Design review of a minibinder against a Bradyrhizobium GrlR family regulatory protein

Target sequence: MPGIHFTTVLSPIDDTDAPPPGTVGPEGIGNGLYSIHIRMLDGIDAGNTGVMMLQDGRIRGGDAFFDYVGAYTAANGRWKGELINREHTPAMGERPVFGGHEVGIGFSGTYDRDSAEGDATALVGKRSIRFKAVLRKLVEVEG

Starting binder, 77 residues: SKKVTLPFDSEKEYEIFLSFFIKLTNAKTLEEILKIILEAIKVLQEEEKKGVKGVSEQLFVLFRVFLNRMKEFAENF

In silico complex, binder last:
């Protein structure tokens, strides 16, 4: 039946500078749009929340200060990967979460059908910052 | 580029989606686009709990607009 429709044109997802997507096994982490909540290991929960898409080994997303571009592999309830956080909003008199405008992050952890967690290390100059991330699937995305 | 067509169960659901689409398209700062996408996720998930269909596809379109807007601001920063 005819109905109410909205039509638009989507630009392709930009893979420039993205790491190659990793392998996602048959029982791999589900494709979807996820919330991410970051907890620093040495401190109080910063309350920072972002959104990210996980799709076929690709990570795309962002938060109040950074966008995320990355890749992951996943199988047998375990996942690992890398991403680059790029500063997109300088705060006058405020610092980004990681103290830099582009930060490489390596992570590994576990997942189930609707959630994932990761132990992550951000490399900022000569320093490393460790934190934990908790992801919850908000919607399924078909591949 | 890809053409995407979204059906809606009612004019109400269309207007909710269209409001977020317009807000993301017209936002002036990156902080605004993050607030808008997070609100859209919250609102549309509540509609999904009420039985509204197609929410995943709606959020996917809004998320793609969000990514494009973030890239635009980063390139012009």

The binder has one strand and three helices. Its strand pairs with the target backbone from Ile4 to Leu10, and its first helix covers target Phe6. The other helices cross a hydrophobic patch around target Leu33, Val51 and Met53 and reach a more polar rim that includes target Asp14, Asp67 and His88.

All structures here are predicted, and all changes in binding are calculated from them, not measured. Each step makes substitutions in the working design, the best binder so far, and they are kept only if the variant ranks higher.

Step 1. Phenylalanine 60 to leucine shrinks a third-helix side chain resting on target Met53 and Val141. The ranking is essentially unchanged. Leucine keeps only the Val141 contact, so the ring appears dispensable.

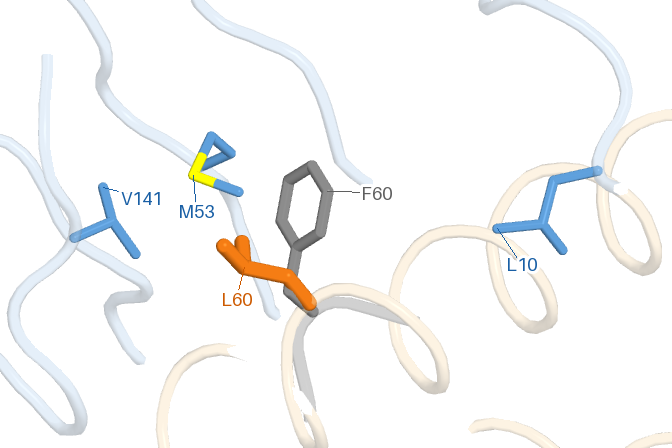
Phenylalanine 60 to leucine, with the old side chain gray, the new one orange, and target Leu10, Met53 and Val141 blue. These views use one predicted model apiece and draw its polar contacts as dashes; only those that persist from model to model count as bonds in the text.

Step 2. Alanine 74 to arginine lengthens a third-helix residue with no steady target contact. The calculation strongly favors it, and it enters the working design. The arginine forms salt bridges with target Asp14 and Asp67 and lies against Arg86 and His88. Pairing with the acids probably outweighs both repulsion from target Arg86 and the loss of binder Lys71's salt bridge.

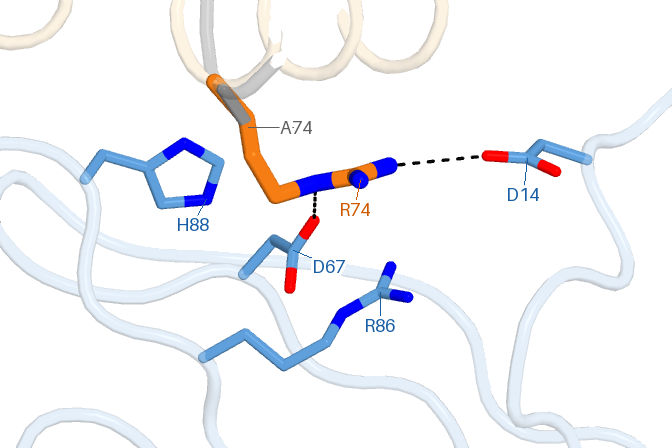
Alanine 74 to arginine, with target Asp14, Asp67, Arg86 and His88.

Step 3. Leucine 18 to phenylalanine and leucine 30 to phenylalanine enlarge residues touching target Phe6 and His88, respectively. The pair ranks far lower. Binder Phe18 keeps its partner, but Phe30 and Met70 both lose target His88. A poor fit at position 30 is plausible, though not tested alone.

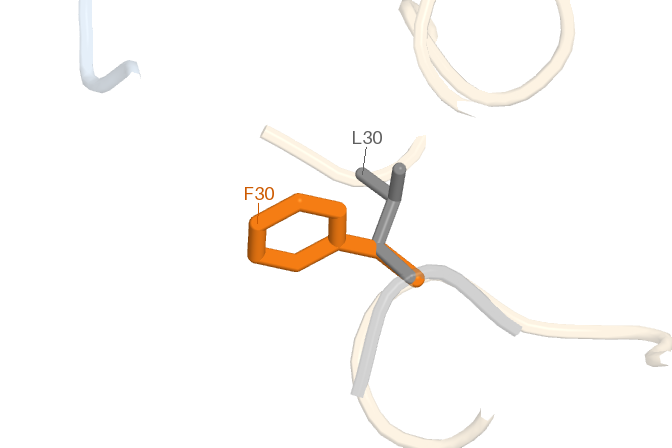
Leucine 30 to phenylalanine, with the old binder overlaid on the new pose and no target residue close enough to draw.

Step 4. Arginine 64 to phenylalanine replaces a residue touching target Leu10 and Ile13 and hydrogen-bonding to the Ser11 backbone; arginine 74 to lysine alters the partner of target Asp14 and Asp67. This variant is strongly disfavored. It cannot be placed reliably on the target, so contacts offer no explanation.

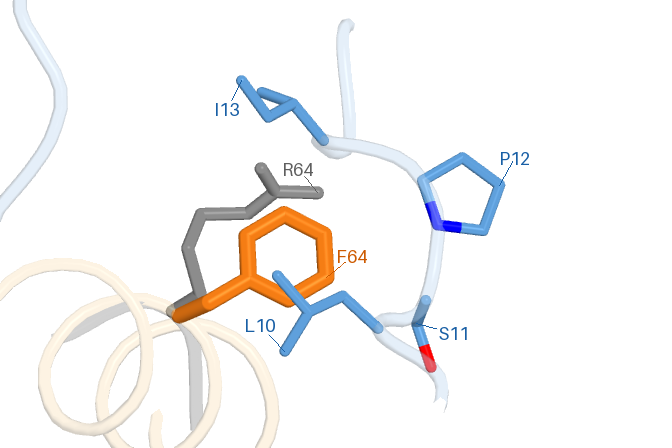
Arginine 64 to phenylalanine, superimposed on the earlier pose beside target Leu10 to Ile13.

Step 5. Leucine 30 to proline, isoleucine 37 to phenylalanine and phenylalanine 60 to leucine change residues that respectively touch target His88, graze Val51 and rest on Met53. The variant ranks far higher, and all three are kept. Binder Pro30 meets target Ala64 and His88, binder Phe37 covers target Leu33 and Val51, and binder Leu60 meets target Val141. Better filling of the hydrophobic patch may contribute, but no substitution can be credited individually.

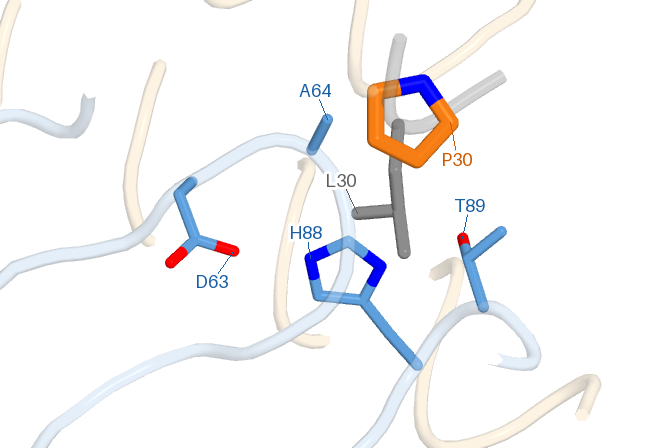
Leucine 30 to proline, with target Asp63, Ala64, His88 and Thr89.

Step 6. Serine 1 to tryptophan and proline 7 to serine alter residues that only brush the target, while phenylalanine 77 to asparagine removes a ring lying along target Glu87 to Pro90. The calculation disfavors the set. The tryptophan lies along target Val9 to Ser11, the serine hydrogen-bonds to target His5, and the asparagine to the target His88 backbone. These gains may not repay the ring's lost packing.

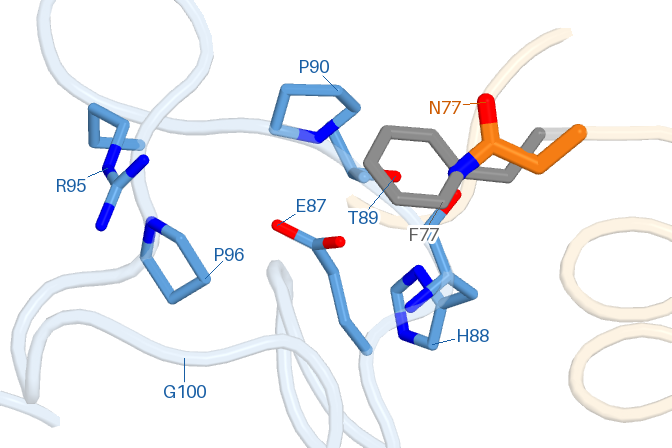
Phenylalanine 77 to asparagine, near target Glu87 to Pro90.

Step 7. Leucine 59 to valine, lysine 71 to isoleucine and arginine 74 to glycine replace a contact with target Val139 and the salt bridges now made to Asp14 and Asp67, respectively. The result ranks far lower. None of the new residues makes a firm target contact. Losing both charges is a likely cause, and glycine may also loosen the helix.

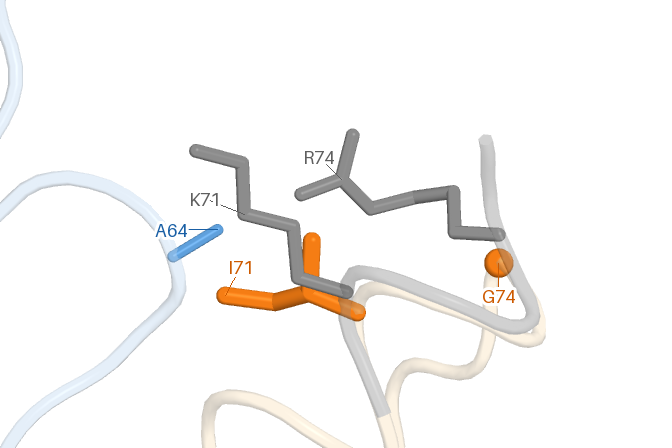
Arginine 74 to glycine and lysine 71 to isoleucine, with target Ala64 and the old binder overlaid on the new pose.

Step 8. Leucine 6 to isoleucine, leucine 60 to tyrosine and arginine 64 to methionine affect the backbone pairing with target Phe6, a contact with Val141, and the hold on Leu10, Ser11 and Ile13. The calculation shows no clear preference. The pairing survives, the tyrosine moves to target Met53, and the methionine retains only target Leu10. Binder Arg64's hydrogen bond seems nonessential, unless the other substitutions compensate.

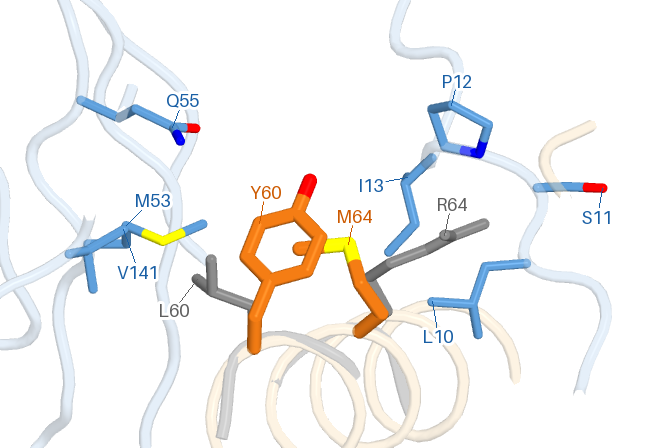
Arginine 64 to methionine and leucine 60 to tyrosine, with target Leu10 to Ile13, Met53 and Val141.

Step 9. Lysine 2 to glutamate reverses the charge of a residue backbone-paired with target Leu10, and leucine 59 to valine shortens one touching target Val139. The pair ranks higher and is carried forward. The pairing persists and the valine only grazes the target, while binder Ile41, Phe63 and Phe66 gain target Leu33, Gly61 and Val51, respectively. The helices may settle better, but the substituted residues' own contacts do not explain the gain.

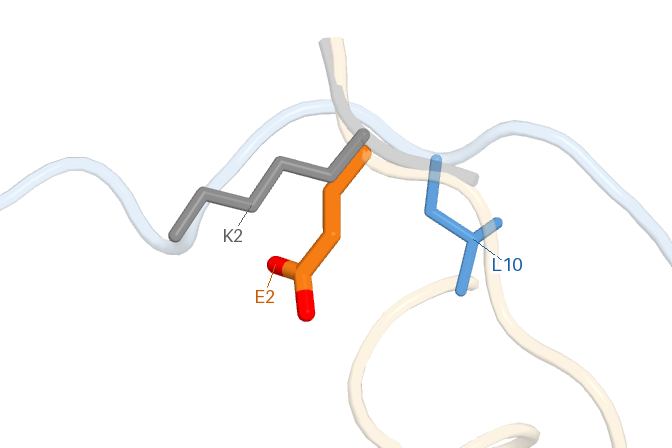
Lysine 2 to glutamate, beside target Leu10.

Step 10. Phenylalanine 63 to tyrosine adds a hydroxyl amid target Leu33, Met53, Arg60 and Gly61, and arginine 64 to methionine again alters the partner of target Leu10, Ser11 and Ile13. The calculation strongly disfavors this. The tyrosine hydrogen-bonds to the target Arg60 backbone but no longer packs against Arg60 or Gly61; the methionine keeps only target Leu10. Since methionine is tolerated in step 8, suspicion falls on burying the hydroxyl.

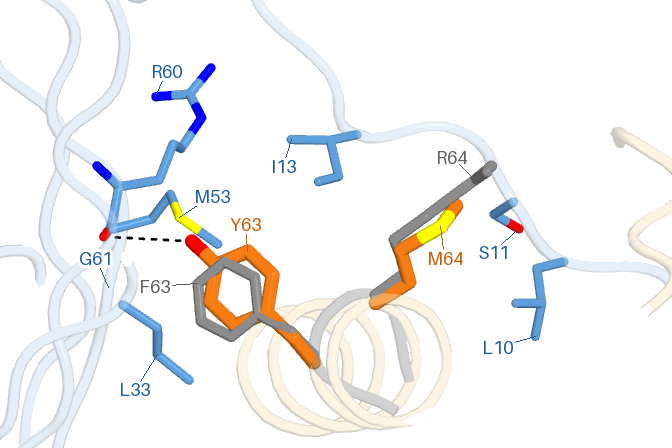
Phenylalanine 63 to tyrosine and arginine 64 to methionine, with target Leu10, Leu33, Met53, Arg60 and Gly61.

Step 11. Phenylalanine 21 to lysine puts a charge where the first helix meets target Phe6 and Thr8. The variant ranks about level. Lysine retains only Thr8, perhaps at little cost because other binder residues still cover target Phe6.

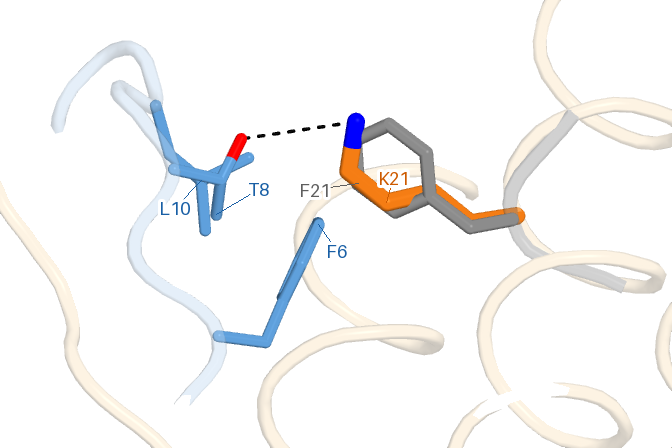
Phenylalanine 21 to lysine, with target Phe6, Thr8 and Leu10.

Step 12. Arginine 74 to asparagine replaces the residue bridging to target Asp67 and lying against Arg86 and His88. It ranks far lower. Asparagine touches target His88 and hydrogen-bonds to the Glu87 backbone, but the salt bridge is gone. Made alone, this substitution suggests that reach and positive charge matter more here than polarity.

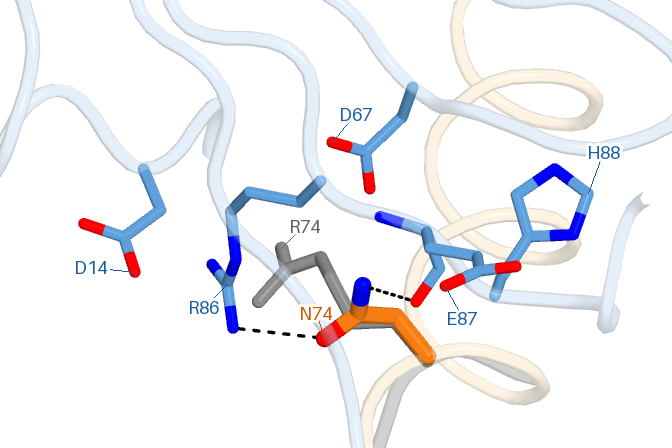
Arginine 74 to asparagine, with target Asp67, Arg86, Glu87 and His88.

Step 13. Leucine 38 to glutamine changes a contact with target Val51, and arginine 74 to leucine changes the partner of target Asp67. Together they are heavily disfavored. The glutamine merely brushes target Thr49, and the leucine keeps only target His88. The missing arginine could suffice to explain this, leaving the glutamine's share unknown.

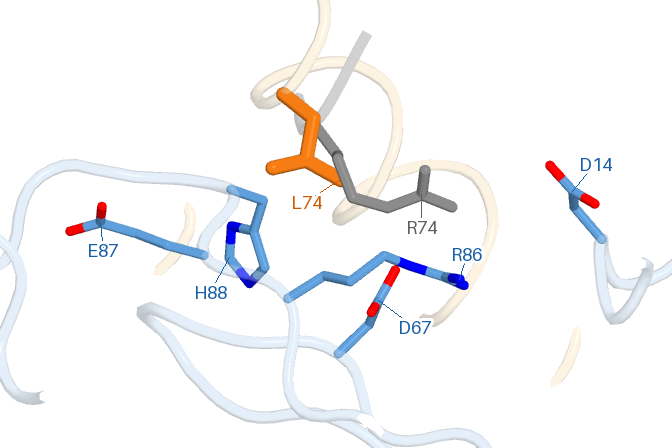
Arginine 74 to leucine, with target Asp14, Asp67, Arg86 and His88.

Step 14. Phenylalanine 66 to histidine alters a ring on target Val51 and Gly62, and methionine 70 to leucine a side chain on target His88. The ranking falls sharply. No dependable pose emerges, so it is only conjecture that a polar ring suits this hydrophobic patch poorly.

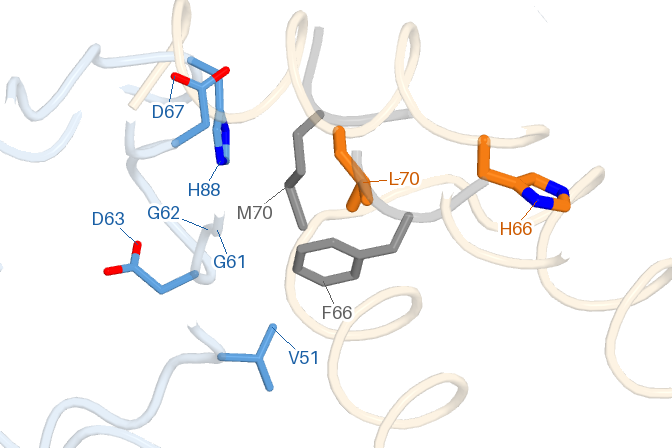
Phenylalanine 66 to histidine and methionine 70 to leucine, superimposed on the earlier pose near target Val51, Gly62 and His88.

Step 15. Glutamate 2 to aspartate shortens the residue paired with target Leu10, and leucine 67 to tryptophan enlarges one touching target Ile13 and Gly61. The calculation is indifferent. The pairing holds, and the tryptophan additionally reaches target Arg60, Asp67, Tyr68 and Val69. There seems to be room for bulk, but the contacts do not show why it brings no benefit.

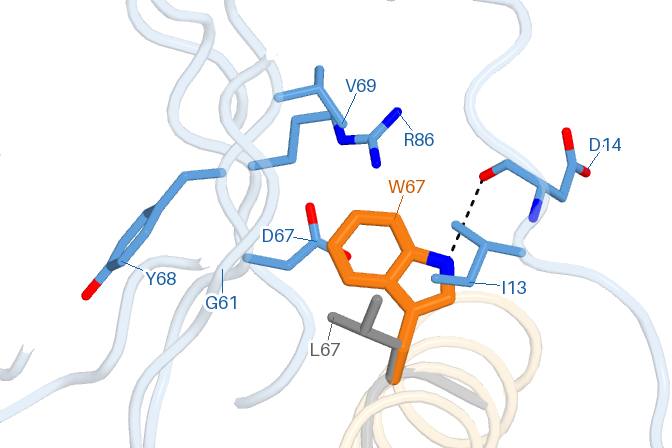
Leucine 67 to tryptophan, with target Ile13, Gly61, Asp67, Tyr68 and Val69.

Step 16. Leucine 34 to asparagine changes a residue on target Gly50, Val51 and Asp63; glutamine 45 to lysine, one hydrogen-bonded to the target Leu138 backbone; and phenylalanine 73 to leucine, one on target His88. This combination ranks lower. The asparagine trades target Gly50 and Val51 for a hydrogen bond to the Thr49 backbone, the lysine scarcely reaches the target, and the leucine keeps His88. Weaker anchoring of the second helix is a plausible cause.

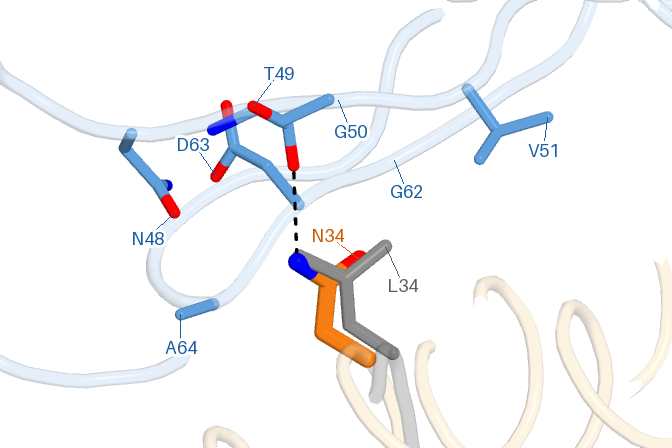
Leucine 34 to asparagine, with target Thr49, Gly50, Val51 and Asp63.

Step 17. Serine 1 to tryptophan enlarges the barely engaged terminus, and lysine 71 to glutamate reverses the charge paired with target Asp14. The calculation disfavors the pair. Tryptophan again lies along target Val9 to Ser11, while the glutamate puts a negative charge beside Asp14. Repulsion is the likely reason, although both variants carrying this tryptophan rank lower, so it may contribute.

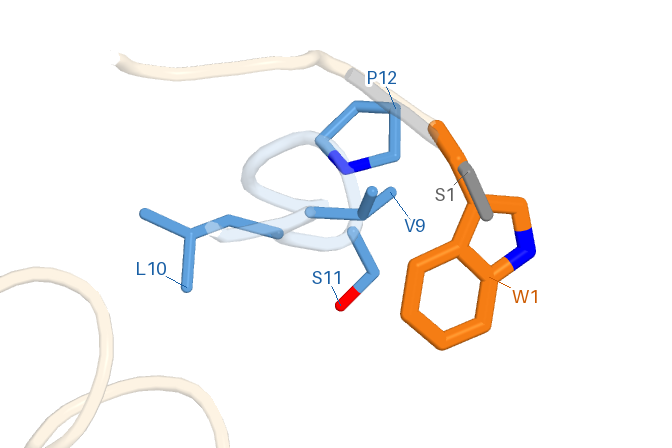
Serine 1 to tryptophan, with target Val9 to Pro12.

Step 18. Phenylalanine 8 to valine trims a residue covering target Ile4 to Phe6, while glutamate 31 to tyrosine and valine 61 to glutamine alter residues grazing target Ala64 and Leu10, respectively. The ranking hardly moves. Binder Val8 keeps only target Ile4, including the backbone hydrogen bond, the tyrosine settles on target Ala64, and the glutamine stays marginal. Packing losses and gains may cancel.

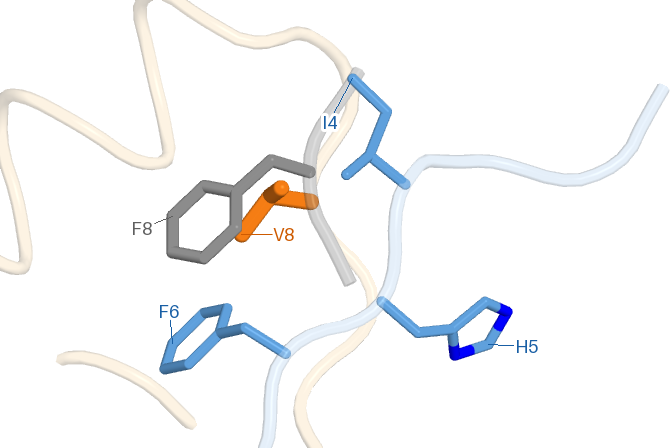
Phenylalanine 8 to valine, with target Ile4, His5 and Phe6.

The best design is the one from step 9, which carries Glu2, Pro30, Phe37, Val59, Leu60 and Arg74. It ranks far higher than the start, and its interface is predicted with confidence.

Final sequence: SEKVTLPFDSEKEYEIFLSFFIKLTNAKTPEEILKIFLEAIKVLQEEEKKGVKGVSEQVLVLFRVFLNRMKEFRENF

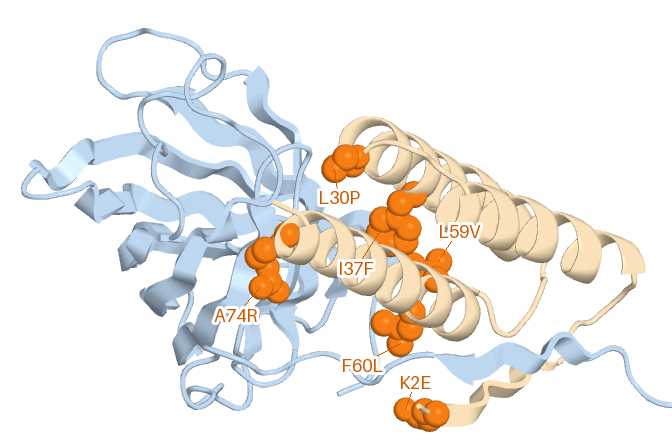
The final complex, with the target pale blue, the binder pale orange and side chains that differ from the start as orange spheres.

The predictions favor positive charge at the target's acidic rim. The clearest case is arginine at binder position 74, reaching target Asp67; every variant replacing it ranks far lower. Binder Lys71 opposite target Asp14 also appears useful, though it is never tested alone.

Over target Leu33, Val51, Met53 and the neighboring glycines, the favored designs place nonpolar side chains: binder Leu34, Phe37, Leu38, Ile41, Phe63 and Phe66. Binder Pro30, Met70, Phe73 and Phe77 surround target His88. The strand pairing relies on backbone hydrogen bonds from binder positions 2, 4, 6 and 8 and survives the side chains tried there, while positions 21, 60 and 67 also allow some variety.

The calculations argue against an acid at binder position 71, phenylalanine at 30, and more polar residues at 34, 38, 63, 66 or 77, although all of this evidence comes from combined substitutions. An extra hydrogen bond or a wider footprint does not by itself improve predicted binding.